The target was a bacterial protein of the SCP-2 sterol transfer family. Its site was a largely helical, methionine-rich surface with a hydrophobic center and polar edges, and the binder was a helical miniprotein of 63 residues.

Target sequence: MAVTCAEIFARMPEQFDAEVAGDWDAKVAYKIEGEGGGNWAMTVSNGSCSVAQGEVDDATATIITDCETWVGIAEGSVEPTTAFMTGKIRIEGNMADVMKAQKVIKRADA

Starting binder sequence: SEEADRLRRLGEEMWRLWEEFAERVPRDSAAYRLFQRVYSEGPPKDAAAAEENVRRLREALAQ

Computed backbone of the complex, before any changes:
């Protein structure tokens, strides 16, 4: 069975690491292109994380990719560094918030 | 191949620099603005462009 982008985003709050986040507050938009795609936003506030579907106008950073790439990163089959260097991920806005966003979400490990 | 390995290593270095800028560099500094510009331009086209990006970022960090 294929994991969907919607499932990945729905699980993000469960993978949130509040200790790494500390007092960081941000809203990061995700624009997922192609089949299975859509728009999501992760909101981190007061040590809590929530994810909602939809476009937002108050994000400090936006990550643009496709569903296959995003699922691969979440499952550990695609390295984020490789995805960035090969143009599979595009980023707008505050680059520090993008780095923090990837650090506060625990990656799946064996 | 050799170019693929070189680009991979340079990508890893850019990733480390990204983390260092995000954690250490004041947001109102010229160095921070350079960091924002380099990463917002997208991935470098080849290893030579990646090397130039790394050089620019390292120079900014040294200031």

Every structure and binding outcome here was predicted from a model of the interface, not measured. Each design was compared with the parent sequence, the best found up to that point. Below, residues numbered 80 or higher belong to the target and the rest to the binder.

Initially, the binder's first helix laid Trp15 and Trp18 across a patch that included the target's Pro80, Phe84, Met95 and Met99, while Glu19 and Glu23 formed salt bridges with Lys103. The second helix brought Phe35, Gln36 and Tyr39 against Met95.

Q36R/P44A was predicted to be strongly deleterious. Binder Gln36 had hydrogen-bonded to the target backbone at Gly93 and Met95, and Pro44, in a loop, had rested on Met85. The variant could not be placed reliably, so its contacts were unknown. Arginine may have been too long for those backbone bonds, or alanine may have loosened the loop.

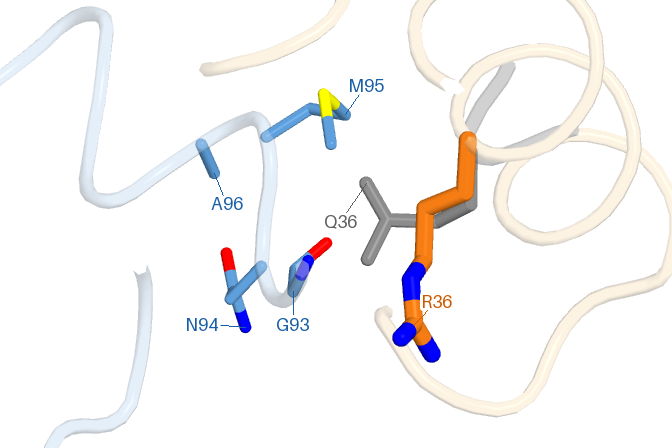
Q36R laid onto the earlier pose near target Gly93 and Met95, with the old side chain gray, the new one orange and target residues blue. These views use one predicted model apiece and draw its polar contacts as dashes; the description keeps to bonds found in a majority of the models.

E19D/A50I underperformed in silico, again with an uncertain binding mode. Glu19 had lain along target Met99 while pairing with Lys103, and aspartate offered the same charge with less reach. Ala50, in the third helix, had only grazed Met85. Either the shortening or the added bulk could have been responsible.

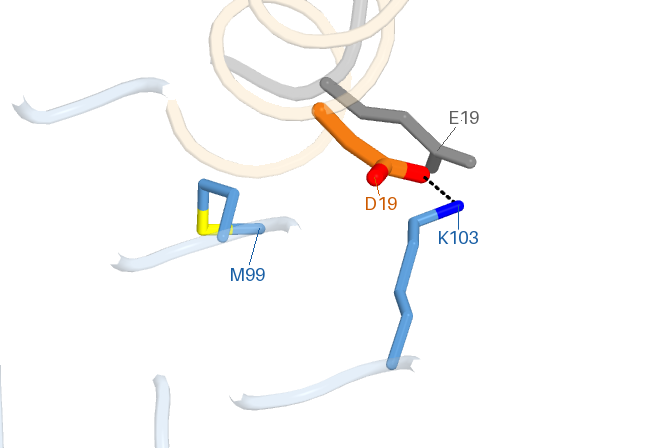
E19D beside target Met99 and Lys103.

W18F/Y39A was predicted to boost binding greatly and became the parent sequence. In the first helix, Phe18 retained contact with target Phe84, Met95 and Met99, but gave up the tryptophan's contacts with Ile91 and Val98 and its hydrogen bond to the Met95 backbone. In the second, Ala39 kept Met95 and released Phe84.

Meanwhile, binder Trp15 reached Phe84, and both Trp15 and Glu19 hydrogen-bonded to Gln102, although the Glu19 salt bridge and the bond from Gln36 to Gly93 were among the losses. Trimming two large neighbors may have let the helices settle more comfortably onto the patch.

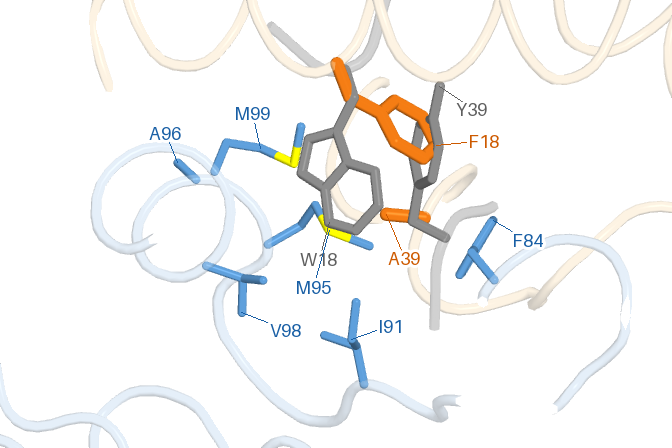
W18F/Y39A among target Phe84, Ile91, Met95, Val98 and Met99.

R27E/Y32F was computed to be favorable, and both edits were carried forward. Loop residue Arg27 had formed a salt bridge with target Asp97, whereas Glu27 put a negative charge near it. Phe32, in the second helix, stayed against Ala96 but lacked the hydroxyl that had bonded to Asn94. These local changes did not explain the gain.

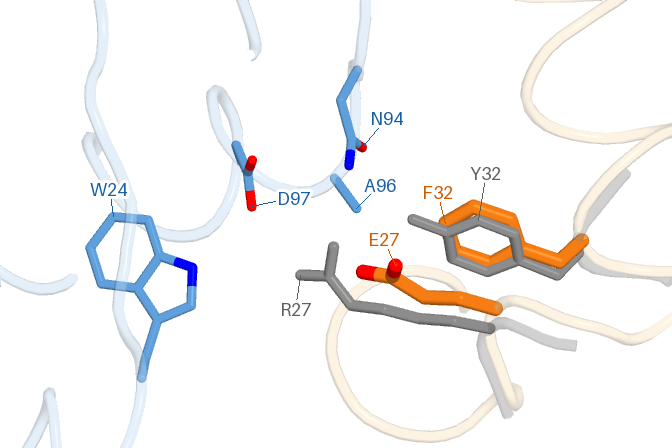
R27E/Y32F near target Asn94, Ala96 and Asp97.

L7W/F35M was a much poorer predicted binder. Trp7, early in the first helix, touched target Met85 as leucine had. Met35 kept Met95 but lost the phenyl ring's contact with Ala96, and binder Gln36 lost a hydrogen bond it had been making to Asn94. Despite new contacts elsewhere, a flexible chain may have supported the second helix less well than a rigid ring.

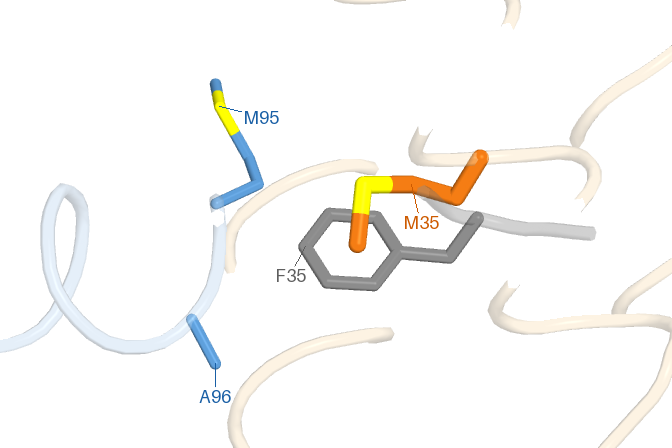
F35M beside target Met95 and Ala96.

Q36A/A39N was predicted to diminish binding sharply, and no dependable complex emerged. Alanine could not reproduce the hydrogen bonds from Gln36 to target Asn94 and the Met95 backbone, while asparagine put a polar group where Ala39 had met the nonpolar side chain of Met95. Both were plausible costs.

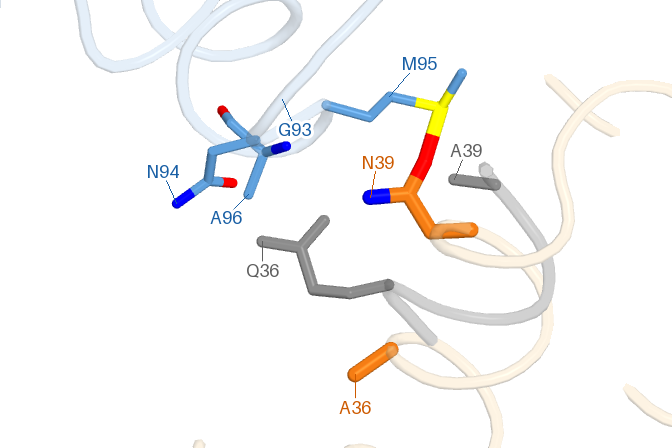
Q36A/A39N near target Gly93, Asn94, Met95 and Ala96.

With A22N/A39V, the design underperformed badly in silico and its position on the target was unresolved. Ala22, in the first helix, had fitted against target Ala96 and Met99, and Ala39 against Met95. Both replacements were larger and less suited to a helix, so crowding or weakened helices may have contributed.

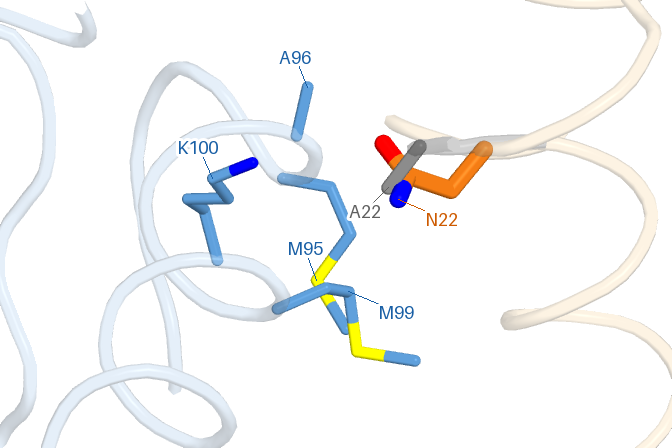
A22N beside target Ala96 and Met99.

E19M/F35W was computed to be highly unfavorable. Met19 preserved contact with target Met99 and Lys103 but dropped the glutamate's hydrogen bond to Gln102. Trp35 extended to Met99 while keeping Met95 and Ala96, yet the neighboring Gln36 lost its bond to Asn94. The added hydrophobic surface apparently did not repay the lost polar contacts.

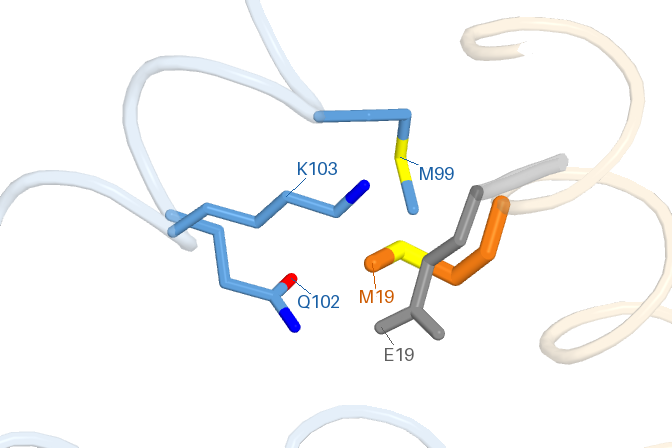
E19M beside target Met99, Gln102 and Lys103.

L7W/E52R outperformed the parent sequence in silico and replaced it. Trp7 now spanned target Met85 and Thr86, where leucine had reached only Met85. Along the same helix, Glu12 gained Thr81 and Met14 gained Phe84, while Glu19 left Lys103. Position 52, in the third helix, had no persistent target contact with either side chain. The broader coverage by tryptophan was a plausible benefit, though an indirect effect of Arg52 could not be excluded.

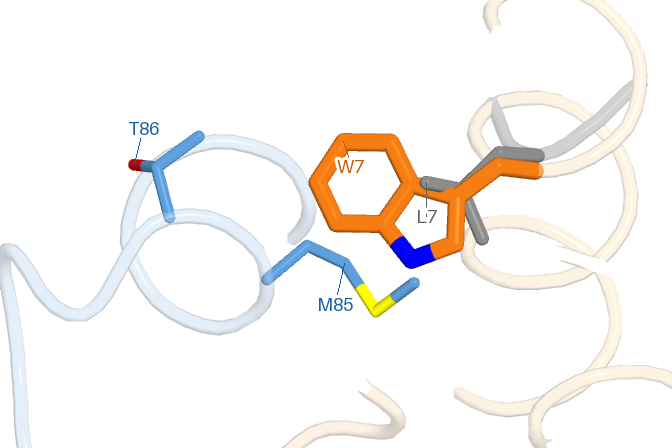
L7W beside target Met85 and Thr86.

E23D/F35W was predicted to be severely deleterious. Glu23, in the first helix, had formed a salt bridge with target Lys103, which the shorter aspartate scarcely reached. Trp35 again added Met99, and Gln36 again lost its bond to Asn94. Ala22 also parted from Ala96. The recurrence suggested that the larger ring disturbed its neighbors, although the lost salt bridge may have mattered as much.

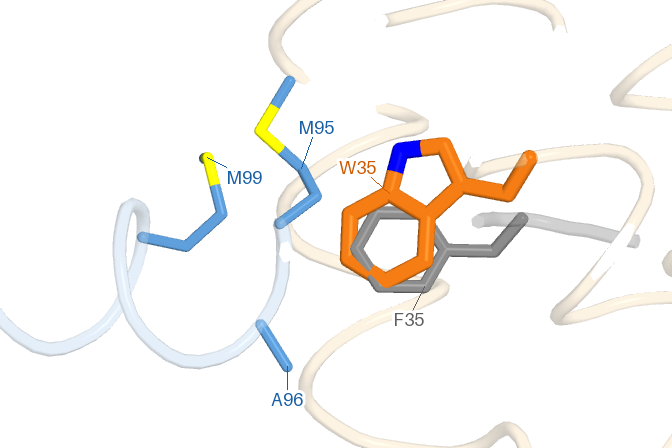
F35W among target Met95, Ala96 and Met99.

E12A/A39Y gave a far poorer predicted binder. Ala12 retained little of the glutamate's contact with target Thr81. The restored Tyr39 touched Phe84, Ile91 and Met95 and hydrogen-bonded to the Ile91 backbone, but Gln36 lost its bond to Asn94. A side chain could thus gain contacts while the design as a whole declined.

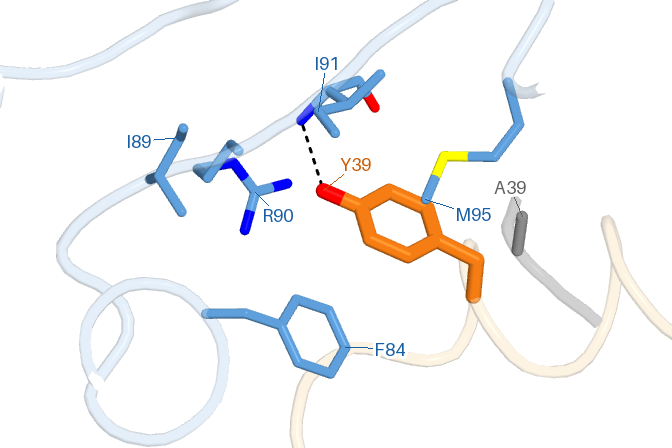
A39Y among target Phe84, Ile91 and Met95.

Q36I/P44M was predicted to diminish binding substantially. Ile36 still lay against target Asn94 and Met95, but its hydrocarbon side chain could not replace the glutamine's hydrogen bonds. Met44 kept the loop's contact with Met85 without proline's rigidity. The first helix also lost contacts, including the bond from Glu19 to Gln102, suggesting a wider shift.

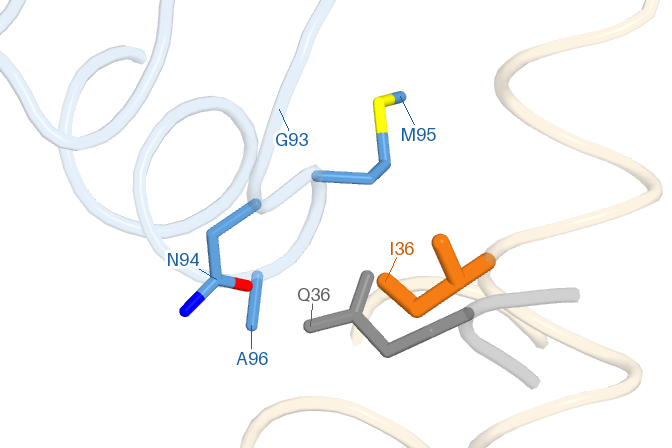
Q36I beside target Asn94 and Met95.

E12Q/F18M was computed to be very unfavorable, with no trustworthy arrangement of the two chains. Glu12 had touched target Thr81, and glutamine preserved its size while removing its charge. Phe18 had sat centrally among Phe84, Met95 and Met99, so losing that flat ring seemed the likelier cause.

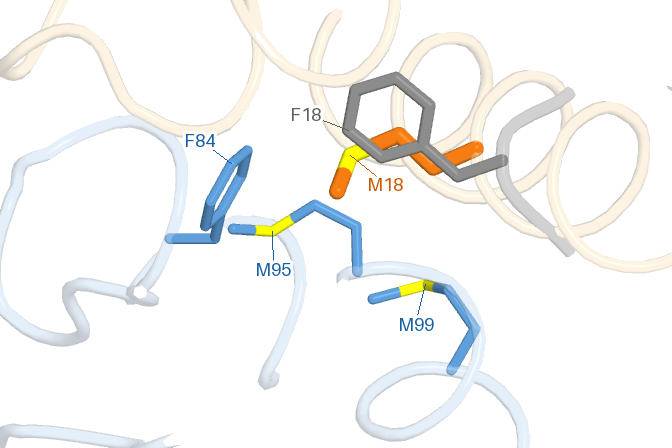
F18M among target Phe84, Met95 and Met99.

G11D/E19R also underperformed by a wide margin in silico, leaving its contacts undetermined. Gly11, in the first helix, had lightly brushed target Thr81 and Met85, where there may have been little room for a carboxylate. Arginine replaced Glu19, which had accepted a hydrogen bond from Gln102, and could have brought a positive charge near Lys103.

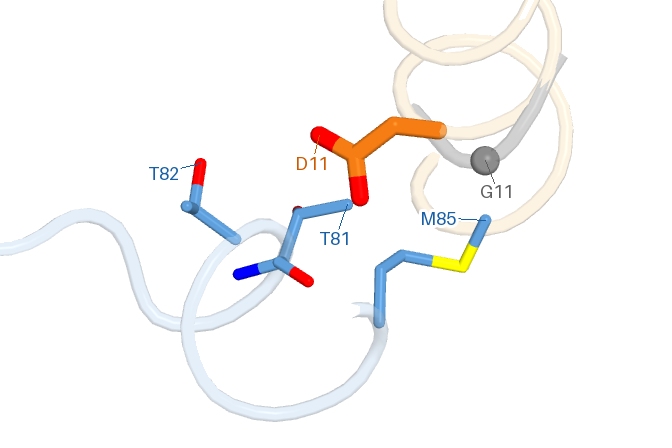
G11D laid onto the earlier pose near target Thr81, Thr82 and Met85.

G11A/F35V was predicted to be markedly deleterious, and its docking was ambiguous. Even a methyl group at position 11 might have crowded target Thr81 and Met85. Alternatively, the short, branched valine might have failed to cover Met95 and Ala96 as Phe35 had.

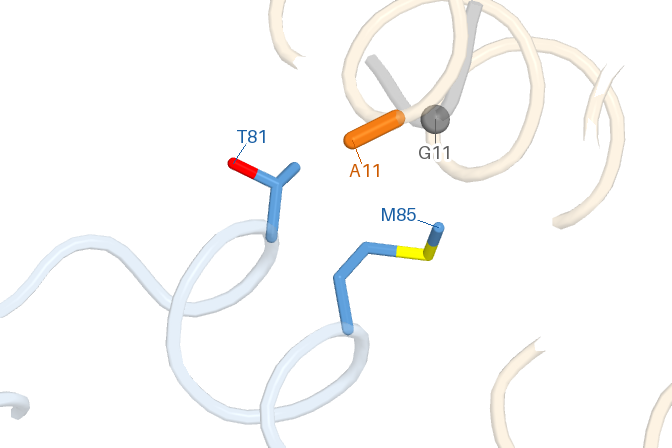
G11A beside target Thr81 and Met85.

W7L/A39Y, which reversed two earlier edits, was a much poorer predicted binder. Leu7 kept target Met85 but lost Thr86. Tyr39 again reached Phe84 and Ile91, while Gln36 exchanged its bonds to Asn94 and the Met95 backbone for one to the Gly93 backbone. Both returns to tyrosine therefore coincided with altered bonding at Gln36, suggesting that its bulk displaced the second helix.

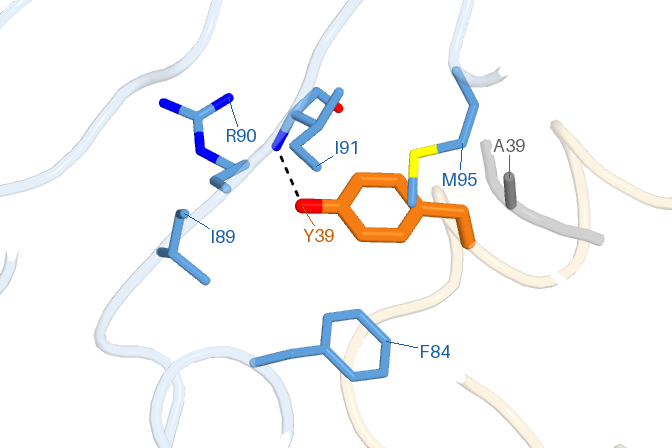
A39Y near target Phe84, Ile89, Ile91 and Met95.

F18I/F32Y was computed to be strongly unfavorable and yielded no reliable model of the complex. Tyr32 restored a hydroxyl near target Ala96 that an earlier parent sequence had tolerated. Suspicion therefore fell more on Ile18, whose branched shape may have fitted poorly among Phe84, Met95 and Met99.

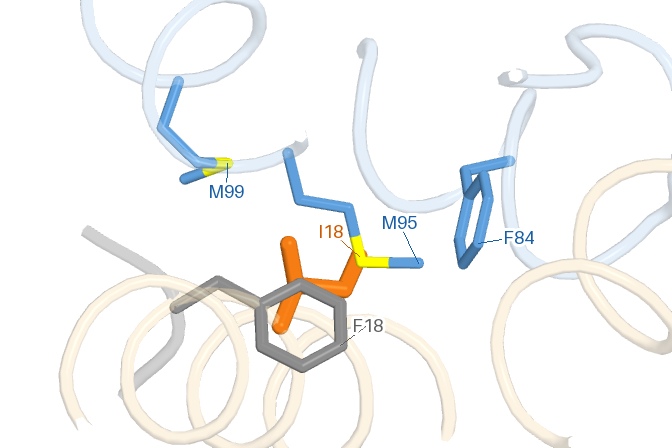
F18I among target Phe84, Met95 and Met99.

F35A/A39P was predicted to weaken binding greatly. Ala35 lost target Ala96 and made only slight contact with Met95. Pro39 still met Met95, but proline lacks the backbone hydrogen that helices use for bonding and may have distorted this one. Binder Phe21 gained contact with Met95, while Gln36 lost its bond to Asn94.

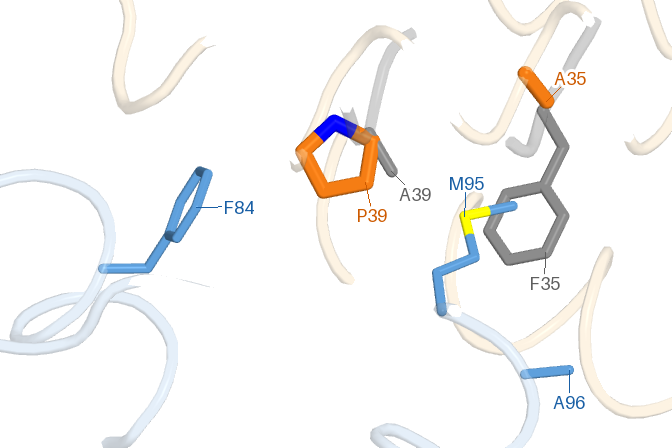
F35A/A39P near target Phe84, Met95 and Ala96.

W15F/Q36R underperformed severely in silico, with no well-defined placement. Trp15 had spanned target Pro80, Thr81, Phe84 and Met99 and hydrogen-bonded to Gln102. Phenylalanine offered less surface and no ring nitrogen for that bond. Arginine, meanwhile, replaced the glutamine that had bonded to Asn94 and Met95, so either edit could have accounted for the decline.

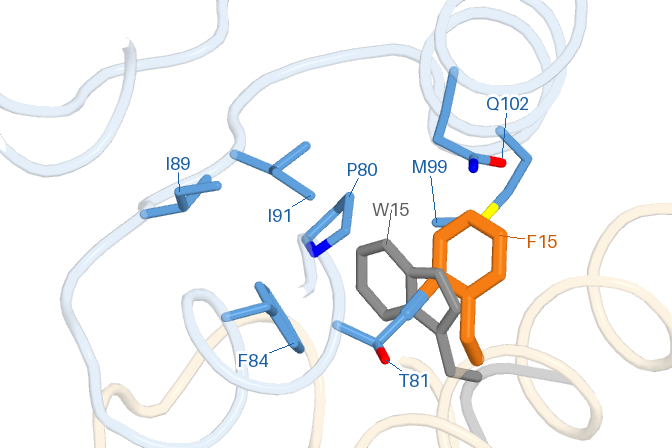
W15F among target Pro80, Thr81, Phe84, Met99 and Gln102.

The best design overall carried L7W/W18F/R27E/Y32F/Y39A/E52R. It was a far better predicted binder than the starting sequence, and its interface was modeled with confidence. In that model, Glu27 formed a salt bridge with target Lys100, a possible compensation for giving up Asp97.

Final binder sequence: SEEADRWRRLGEEMWRLFEEFAERVPEDSAAFRLFQRVASEGPPKDAAAAERNVRRLREALAQ

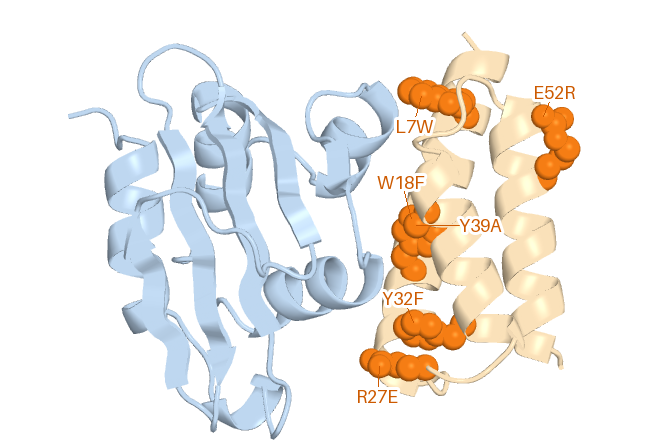
The whole final complex, with the target pale blue, the binder pale orange and side chains that differ from the start shown as orange spheres.

Taken together, the predictions favored aromatic side chains of well-matched size over the target's hydrophobic center: Trp15 across Pro80, Phe84 and Met99, Phe18 among Phe84, Met95 and Met99, and Phe35 against Met95 and Ala96. Trp7 extended that coverage to Met85 and Thr86, with Pro43 and Pro44 also meeting Met85. Small residues, Gly11, Ala22 and Ala39, were favored where the helices approached the target. At the edges, the preferred side chains were polar and long enough to reach their partners: Gln36 for Asn94 and the Met95 backbone, Glu19 for Gln102, and Glu23 for Lys103.

The predictions argued against enlarging the small residues, substituting the central rings, shortening those glutamates or replacing Gln36, and they did not reward extra contacts that coincided with the loss of its hydrogen bonds. Because every design paired two edits, these preferences remained inferences about individual positions.